# Side-chain replacements in a nanobody modelled against ADP-ribose pyrophosphatase

The target was ADP-ribose pyrophosphatase from Actinomycetes.

Target sequence: MTPQPETGPSDATIQRISSRIVYQNPWMQLREDEIRRPDGSQGIYSYVEKPDFALIIPVDRDGFHLVEQYRYPVSHRSWEFPQGTLPNREDGDPAELARRELAEETGLRAGRLYRLGLLYPAKGMSSQAFTVFVAQQLEVGQNSREHEEQDMRQRQFSQVDLEDMIRGGIVTDDSTIAAYMLYLLADPKRTLE

Starting nanobody, numbered sequentially along the chain: EVQLVESGGGLVQAGGSLRLFCAASGFTVSDYAMAWLRQAPGKRREWVALILRSGITLYADSVKDRFTISRDNAKNTVSLQMNSLKPEDTAIYFCARPGELPPWLWGQGTQVTVSS

Computed backbone of the complex, before any changes:
């Protein structure tokens, strides 16, 4: 006689009964799980697995570097901090990913790179996370041909201008806004008067 | 008292031009970002143009290269030059100072109607 799994009130977590990949391509997997809730009822949970990404805040005394990017699923062009994933779903050093994405999207190289934290952009429907970095001591990098190509534009904005763009709803990337909040909280020169 | 008052709306044929004005009182426009937004019947209000404190101008894709936002600090006004107008540009146009509590200072709006 096979013992049944525990489903009583002391088990406060959702349990996976089974899992399958419903669809996949080089960028994502769509999974559908059969689950058991703490009250013993069964259900379905569908979610997306994607490679994690890095988001980089490139900053100097003149402000922040952003890129303007077209986002196909929402048919919208928005100003964002540079961000991206490894194209082959590689597990790599997030800091090396950050330096690569910064160079590819802006042509900049960082003399200093600081990790601020890890965030989840859509944790109700995806396991994807991102690591936030601040890039300082910026220099124009060699072999940075991609910063002028395709659908990307790059511009530097002062802190006041960036904040006005956020207030005005011009910046609509929630990862960018959340990363900027982490930057503000981490800034050692920030004073409250 | 802080106010924004729009003017310059009207009826214009497609391909034509119109210039909107926004007069500000109670504050200096160059100390803030200032915006034009528009609302067509049955649609949500959408931004059209923004002029930042630095003087940088940003435009929605639908109006880029046709509309120009500018400000006149001596008259304390913001304007929107609208060229090559299309029937899709028909809307109530609002001047705004975004993003403070109480959130957003708005004008009353001015109607722009583009006939084909």
């Amino acid at each position: 006689m096979t013992p049944q799994p525990e489903t009583g009130p002391s088990d406060a977590t959702i349990q996976r009964i089974s899992s399958r990949i419903v669809y996949q391509n080089p960028w994502m997997q769509l999974r559908e799980d059969e689950i058991r809730r703490p009250d013993g009822s069964q259900g379905i949970y569908s979610y997306v697995e994607k490679p994690d990404f890095a988001l980089i805040i490139p900053v100097d005394r003149d402000g922040f570097h952003l890129v303007e990017q077209y986002r196909y699923p929402v048919s919208h062009r928005s100003w964002e901090f540079p961000q991206g994933t490894l194209p082959n779903r590689e597990d790599g050093d997030p800091a090396e990913l950050a330096r690569r994405e910064l160079a590819e999207e802006t042509g900049l190289r960082a003399g200093r790179l600081y990790r601020l934290g890890l965030l989840y952009p859509a944790k109700g429907m995806s396991s994807q996370a991102f690591t936030v970095f601040v890039a300082q001591q910026l220099e124009v990098g060699q072999n940075s041909r991609e910063h002028e190509e395709q659908d990307m534009r790059q511009r530097q904005f002062s802190q006041v201008d960036l904040e006005d763009m956020i207030r005005g709803g011009i910046v609509t990337d929630d990862s960018t806004i959340a990363a900027y909040m982490l930057y503000l909280l981490a800034d050692p020169k920030r004073t409250l008067e | 008292e802080v106010q924004l008052v729009e003017s310059g709306g009207g009826l214009v044929q497609a391909g034509g031009s119109l210039r909107l004005f926004c007069a500000a009182s109670g504050f200096t426009v160059s100390d803030y970002a200032m915006a034009w937004l528009r609302q067509a019947p049955g649609k949500r209000r959408e931004w059209v143009a923004l002029i930042l404190r630095s003087g940088i101008t940003l435009y929605a894709d639908s109006v880029k290269d046709r509309f120009t936002i500018s400000r006149d600090n001596a008259k304390n006004t913001v304007s929107l030059q609208m060229n090559s107008l299309k029937p899709e540009d028909t809307a109530i146009y609002f001047c705004a100072r975004p993003g403070e509590l109480p959130p957003w200072l708005w004008g009353q709006g001015t109607q722009v109607t583009v006939s084909s």

All structures and changes in binding described here were predicted by computation, and none was measured.

## Trial 1. L52K

Leu52, in the binder's CDR2, rested against Phe157, Asp161 and Met165 of the target. With lysine in its place, the modelled interaction became much weaker, and the starting sequence remained the working design. The variant could not be placed reliably on the target. Despite the nearby aspartate, a charged side chain was probably a poor substitute for leucine against the nonpolar phenylalanine and methionine.

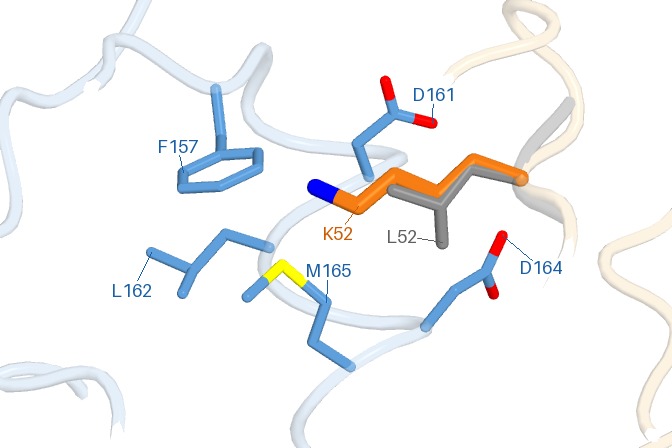
L52K laid onto the earlier pose near target Phe157, Asp161 and Met165, with the old side chain gray, the new one orange and target residues blue. In every panel, a dashed line is a polar contact in that particular model; some don't hold up in repeat predictions, and the text doesn't count them.

## Trial 2. S54D

The binder's Ser54, also in CDR2, formed a hydrogen bond to Asp161 on a target helix. Its replacement by aspartate was expected to hurt binding and was dropped. No dependable pose emerged, plausibly because a hydroxyl able to donate a hydrogen bond had become a carboxylate facing another negative charge.

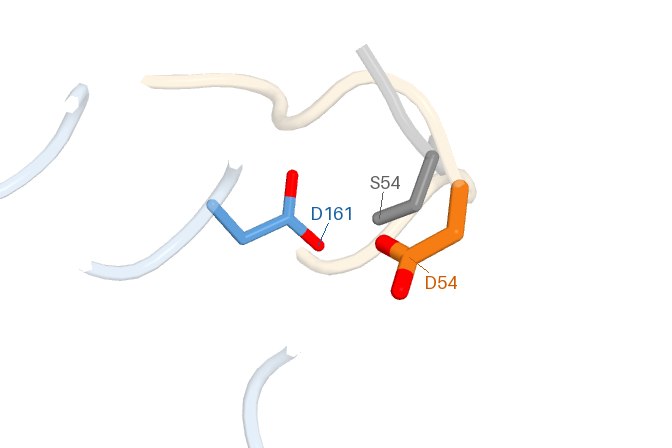
S54D beside target Asp161.

## Trial 3. L50F

Leu50 of CDR2 lay against Ile170 in a target loop. Phenylalanine came out ahead in the prediction and entered the working design. It kept the contact with Ile170 and also reached the target's Gly168, suggesting that the broader ring covered more of this nonpolar surface.

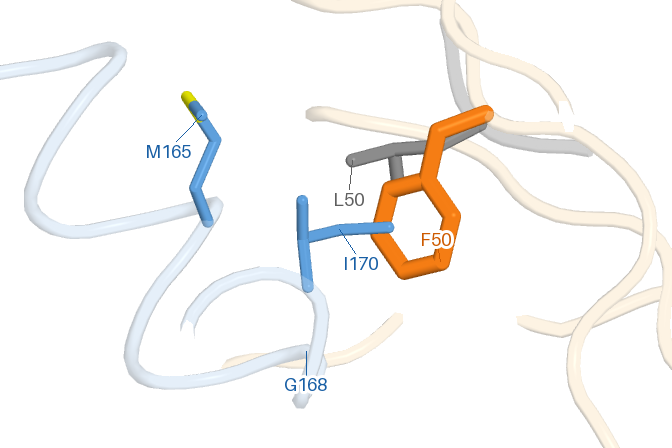
L50F with target Met165, Gly168 and Ile170.

## Trial 4. V29S/A33L/F50L/W104F

In CDR1, Val29 had no lasting contact with the target, while Ala33 touched its Asp164. Phe50 covered target Gly168 and Ile170, and Trp104 of CDR3 also lay on Gly168. Together the replacements weakened the modelled interaction, and none was kept.

Ser29 remained out of contact, Leu33 added target Met165, and framework Lys64 met target Met152. However, Leu50 and Phe104 both lost Gly168. Uncovering that glycine may have been costly, consistent with trial 3, although the individual effects could not be separated.

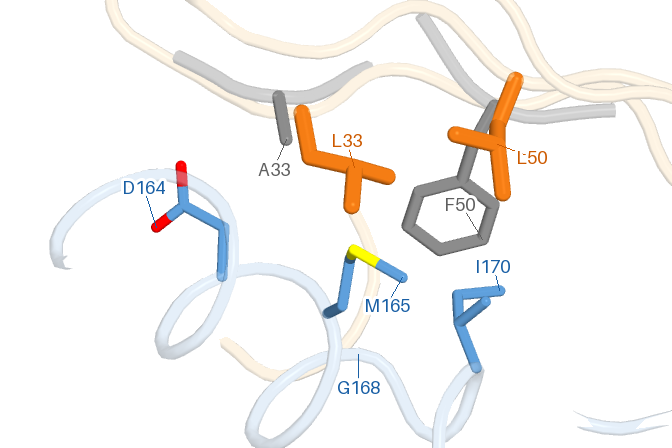
A33L and F50L near target Asp164, Met165, Gly168 and Ile170.

## Trial 5. L52F

Here phenylalanine replaced the binder leucine that sat against target Phe157, Asp161 and Met165. The variant fell far behind in the prediction, so Leu52 stayed.

Phe52 touched the same residues, but the surrounding contacts shifted. The binder's Ile56 lost target Arg155 and Phe157, while Phe50 reached target Asp164, Thr57 made a backbone hydrogen bond to target Arg155, and Asp61 formed a salt bridge with target Arg153. The ring may have been too bulky to fit without displacing its neighbours. Together with trial 1, this suggested that the site selected for shape as well as nonpolar character.

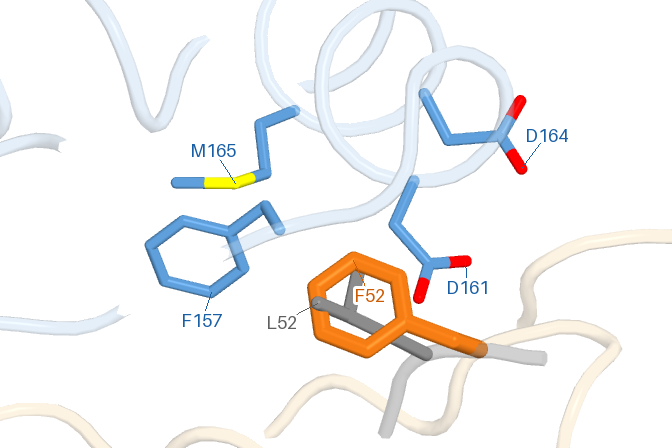
L52F among target Phe157, Asp161, Asp164 and Met165.

## Trial 6. P98L

Pro98 in CDR3 sat against the target's Gly168. Leucine was expected to help binding and was carried forward alongside Phe50. It only grazed target Asp164 and Gly168, so the contacts did not explain the gain. Removing proline's backbone constraint may have let the loop settle differently.

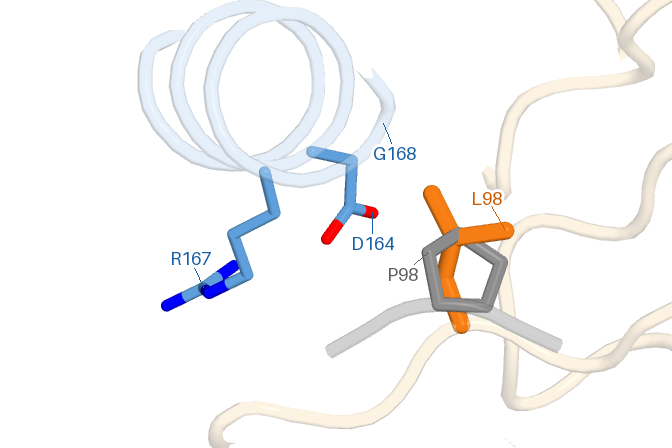
P98L near target Asp164, Arg167 and Gly168.

## Trial 7. A33L/G99Y/P102R/P103T

The binder's Ala33 touched target Asp164, and Gly99 brushed target Arg167. Pro102 and Pro103, further along CDR3, had no persistent partners. The modelled interaction grew stronger with this combination, and all four replacements joined the working design.

Leu33 contacted target Asp164 and Ile170, whereas Tyr99 and Thr103 made no stable contact. Arg102 hydrogen-bonded to the backbone of target Ile166, formed a backbone-to-backbone hydrogen bond with Arg167, and lay against Gly169. The binder's Leu98 and Leu101 now rested on Arg167, and Trp104 bonded to the backbone of Gly168. In exchange, framework Trp47 lost target Ile170, Phe50 lost Gly168, and Leu58 lost Met165.

CDR3 appeared to have engaged the end of the target helix, where backbone carbonyls are typically free to accept hydrogen bonds. Unlike proline, arginine can donate such bonds from both its backbone and its side chain. No replacement was tested alone, however, so the credit belonged to the group.

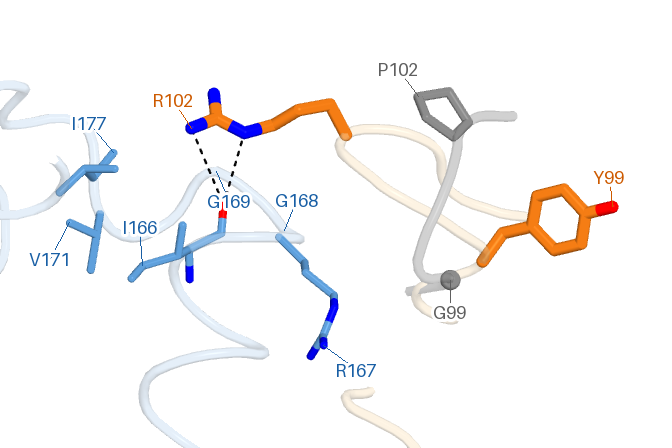
P102R and G99Y near target Ile166, Arg167, Gly168 and Gly169, with the old binder laid onto the new pose.

## Trial 8. S30G

Ser30 in CDR1 had no regular partner on the target. Changing it to glycine left predicted binding essentially unchanged, and serine was retained. Gly30 made no lasting contact either, as might be expected of a position outside the interface.

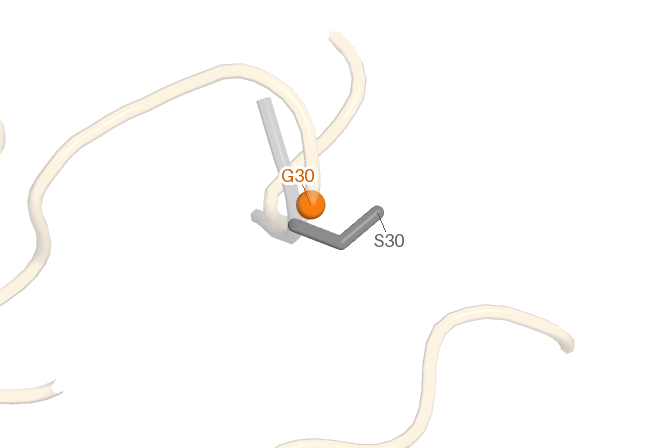
S30G, with no target residue close enough to be drawn.

## Trial 9. F50V/S54D/L58V/L98Y

In the working design, Phe50 touched target Ile170, and Ser54 held Asp161 through hydrogen bonds, including a backbone bond. Leu58 of CDR2 lay across target Trp79, Phe157 and Ile170, and Leu98 against Asp164 and Arg167. This set came out far behind in the prediction and was discarded.

Val50 still reached Ile170, but Val58 only skimmed the leucine's partners and target Arg155, and Tyr98 kept Arg167 alone. Asp54 lost the hydrogen bonds and placed its charge near Asp161. The binder's Leu52 also lost Phe157, and Arg53 lost target Val160 and its backbone bond to Asp161. New contacts from Trp47 to Ile170 and from Lys64 to target Glu68, the latter a salt bridge, evidently did not compensate. Repulsion at position 54, consistent with trial 2, and looser packing probably both contributed.

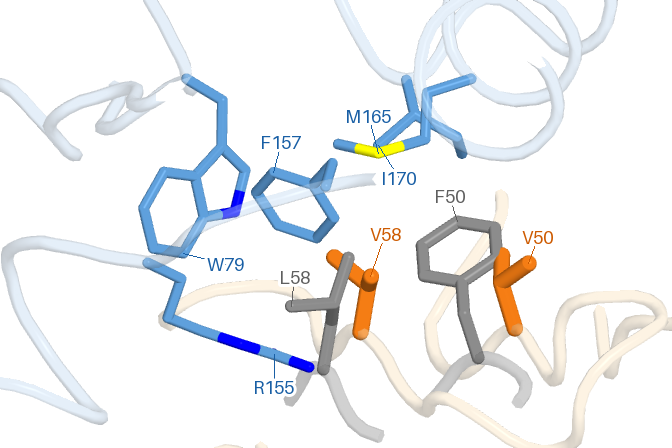
L58V and F50V near target Trp79, Phe157, Met165 and Ile170.

## Trial 10. E100V

Glu100 of CDR3 made only glancing contact with target Arg167. Valine weakened the modelled interaction and was not adopted. It brushed the same arginine, so the contacts offered no clear explanation, although a longer-range attraction between opposite charges may have been lost.

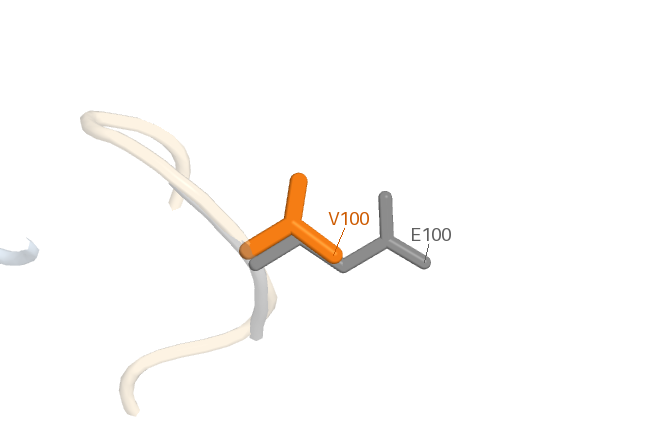
E100V, with no target residue near enough to appear.

## Trial 11. S54N

Asparagine was substituted for the binder's Ser54, the hydrogen-bonding partner of target Asp161. This was expected to hurt binding, and the working design kept serine. Asn54 touched Asp161 and retained a hydrogen bond to it, but the backbone bond disappeared. Since even a neutral donor fell short, serine's small size probably mattered by allowing a close approach.

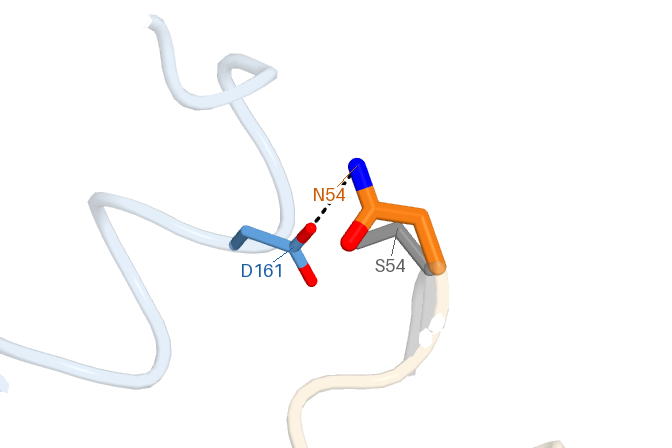
S54N next to target Asp161.

## Trial 12. I56V

Ile56 in CDR2 lay against Arg155 and Phe157 on a target strand. The valine variant came out about level in the prediction, and isoleucine stayed. Val56 kept Phe157 but no longer reached Arg155, which suggested that the arginine contact contributed little.

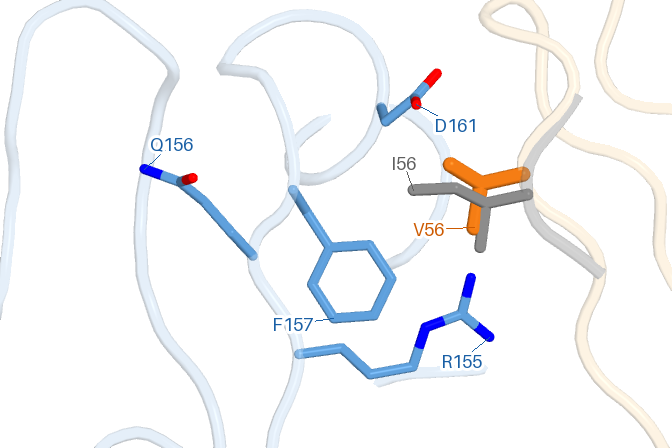
I56V beside target Arg155, Gln156 and Phe157.

## Trial 13. L52I/R53Y/S54F/L58E

These replacements all fell in CDR2. Leu52 touched target Phe157, Asp161 and Met165, Ser54 bonded to Asp161, and Leu58 covered Trp79, Phe157 and Ile170. Arg53 lay on target Val160, made a backbone hydrogen bond to Asp161 and formed a salt bridge with Asp164, though it sat near the like-charged Arg167.

The modelled interaction became far weaker, and the set was rejected. With no trustworthy pose, the cause could only be inferred: the changes removed the salt-bridging charge and the serine hydroxyl, altered the shape at position 52, and introduced a carboxylate opposite a nonpolar patch.

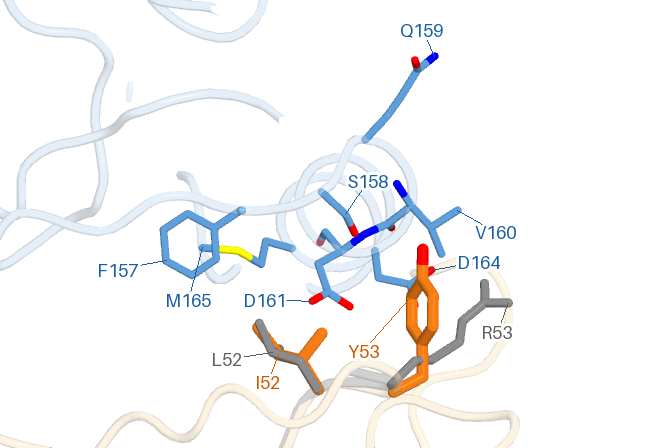
R53Y and L52I laid onto the earlier pose near target Phe157, Val160, Asp161, Asp164 and Met165.

## Trial 14. F50V/L52H/I56Y/T57D

The binder's Phe50 contacted target Ile170, and Leu52 contacted Phe157, Asp161 and Met165. Ile56 rested on target Arg155 and Phe157, while Thr57 just brushed Arg155. Replacing them together was expected to hurt binding severely, and the working design stood. The prediction did not settle on a credible arrangement. Histidine at position 52 was a plausible contributor given trials 1 and 5, but its effect was not isolated.

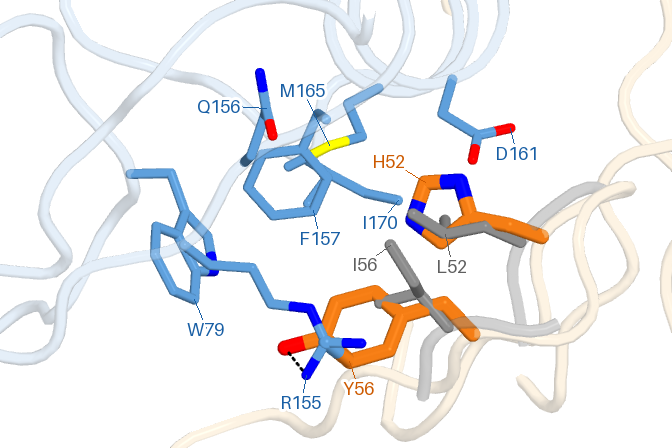
L52H and I56Y near target Arg155, Phe157, Asp161 and Met165.

## Trial 15. L58P

The binder's Leu58 spanned target Trp79, Phe157 and Ile170. Proline came out behind in the prediction and was not kept. It made no sustained target contact, while framework Asp61 and Lys64 came near target Glu68, the former as a like charge and the latter in a salt bridge. Proline probably lacked the reach to cover the nonpolar patch and may also have distorted the binder's backbone.

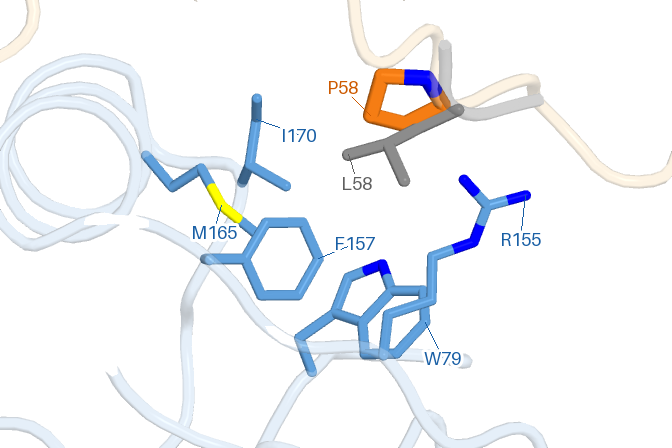
L58P with target Trp79, Phe157 and Ile170.

## Trial 16. L98R

Leu98 of CDR3 rested against target Asp164 and Arg167. With arginine there, the modelled interaction weakened sharply, and leucine was retained. Arg98 lost Asp164 instead of pairing with it and lay against Arg167, so repulsion between the positive charges was the likely cause.

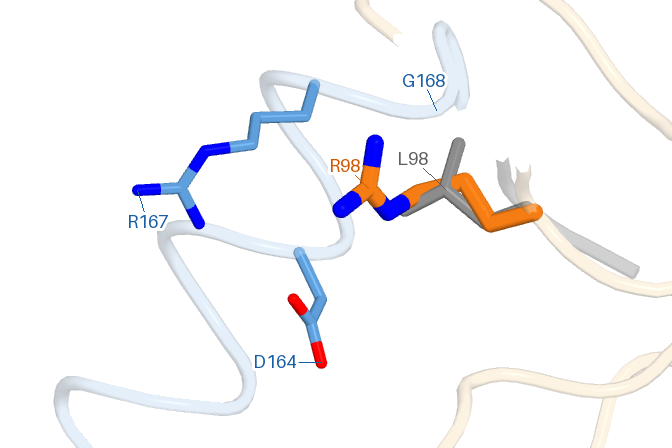
L98R near target Asp164, Arg167 and Gly168.

## The resulting design and the target's preferences

The best design was the one reached in trial 7, carrying A33L/L50F/P98L/G99Y/P102R/P103T. It came out far ahead of the starting nanobody in the prediction, and its interface was modelled with confidence.

Final sequence: EVQLVESGGGLVQAGGSLRLFCAASGFTVSDYLMAWLRQAPGKRREWVAFILRSGITLYADSVKDRFTISRDNAKNTVSLQMNSLKPEDTAIYFCARLYELRTWLWGQGTQVTVSS

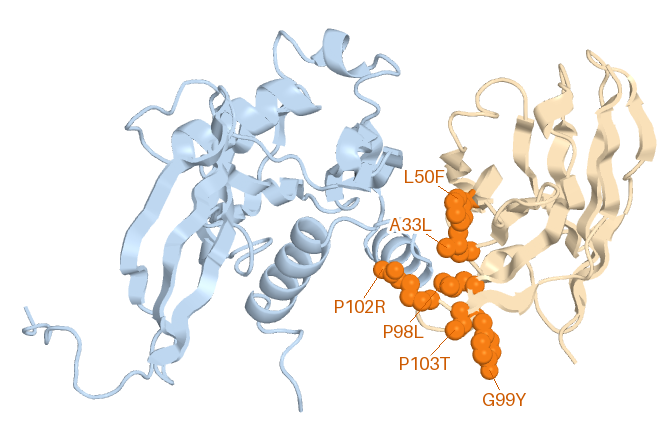
The whole final complex, with the target pale blue, the binder pale orange and the side chains that differ from the start as orange spheres.

The predictions favored well-fitted nonpolar side chains over the target's Trp79, Phe157, Met165 and Ile170. On the binder, this meant phenylalanine at position 50, leucine at 52 and 58, and either isoleucine or valine at 56. At the target's acidic helix face they favored a small hydrogen-bond donor, Ser54, opposite Asp161. Arg53 paired with target Asp164 and framework Asp61 with target Arg77 and Arg153, although neither was varied alone.

Around target residues 166 to 169, the favored arrangement had Leu98 and Leu101 against Arg167, with Arg102 and Trp104 bonding to the target backbone. The evidence for Arg102, as for Leu33, came from a combined change. Glutamate was preferred to valine at binder position 100, while position 30 accepted serine or glycine.

The predictions argued against lysine or phenylalanine at binder position 52, aspartate or asparagine at 54, proline at 58, and a positive charge at 98 beside the target's Arg167.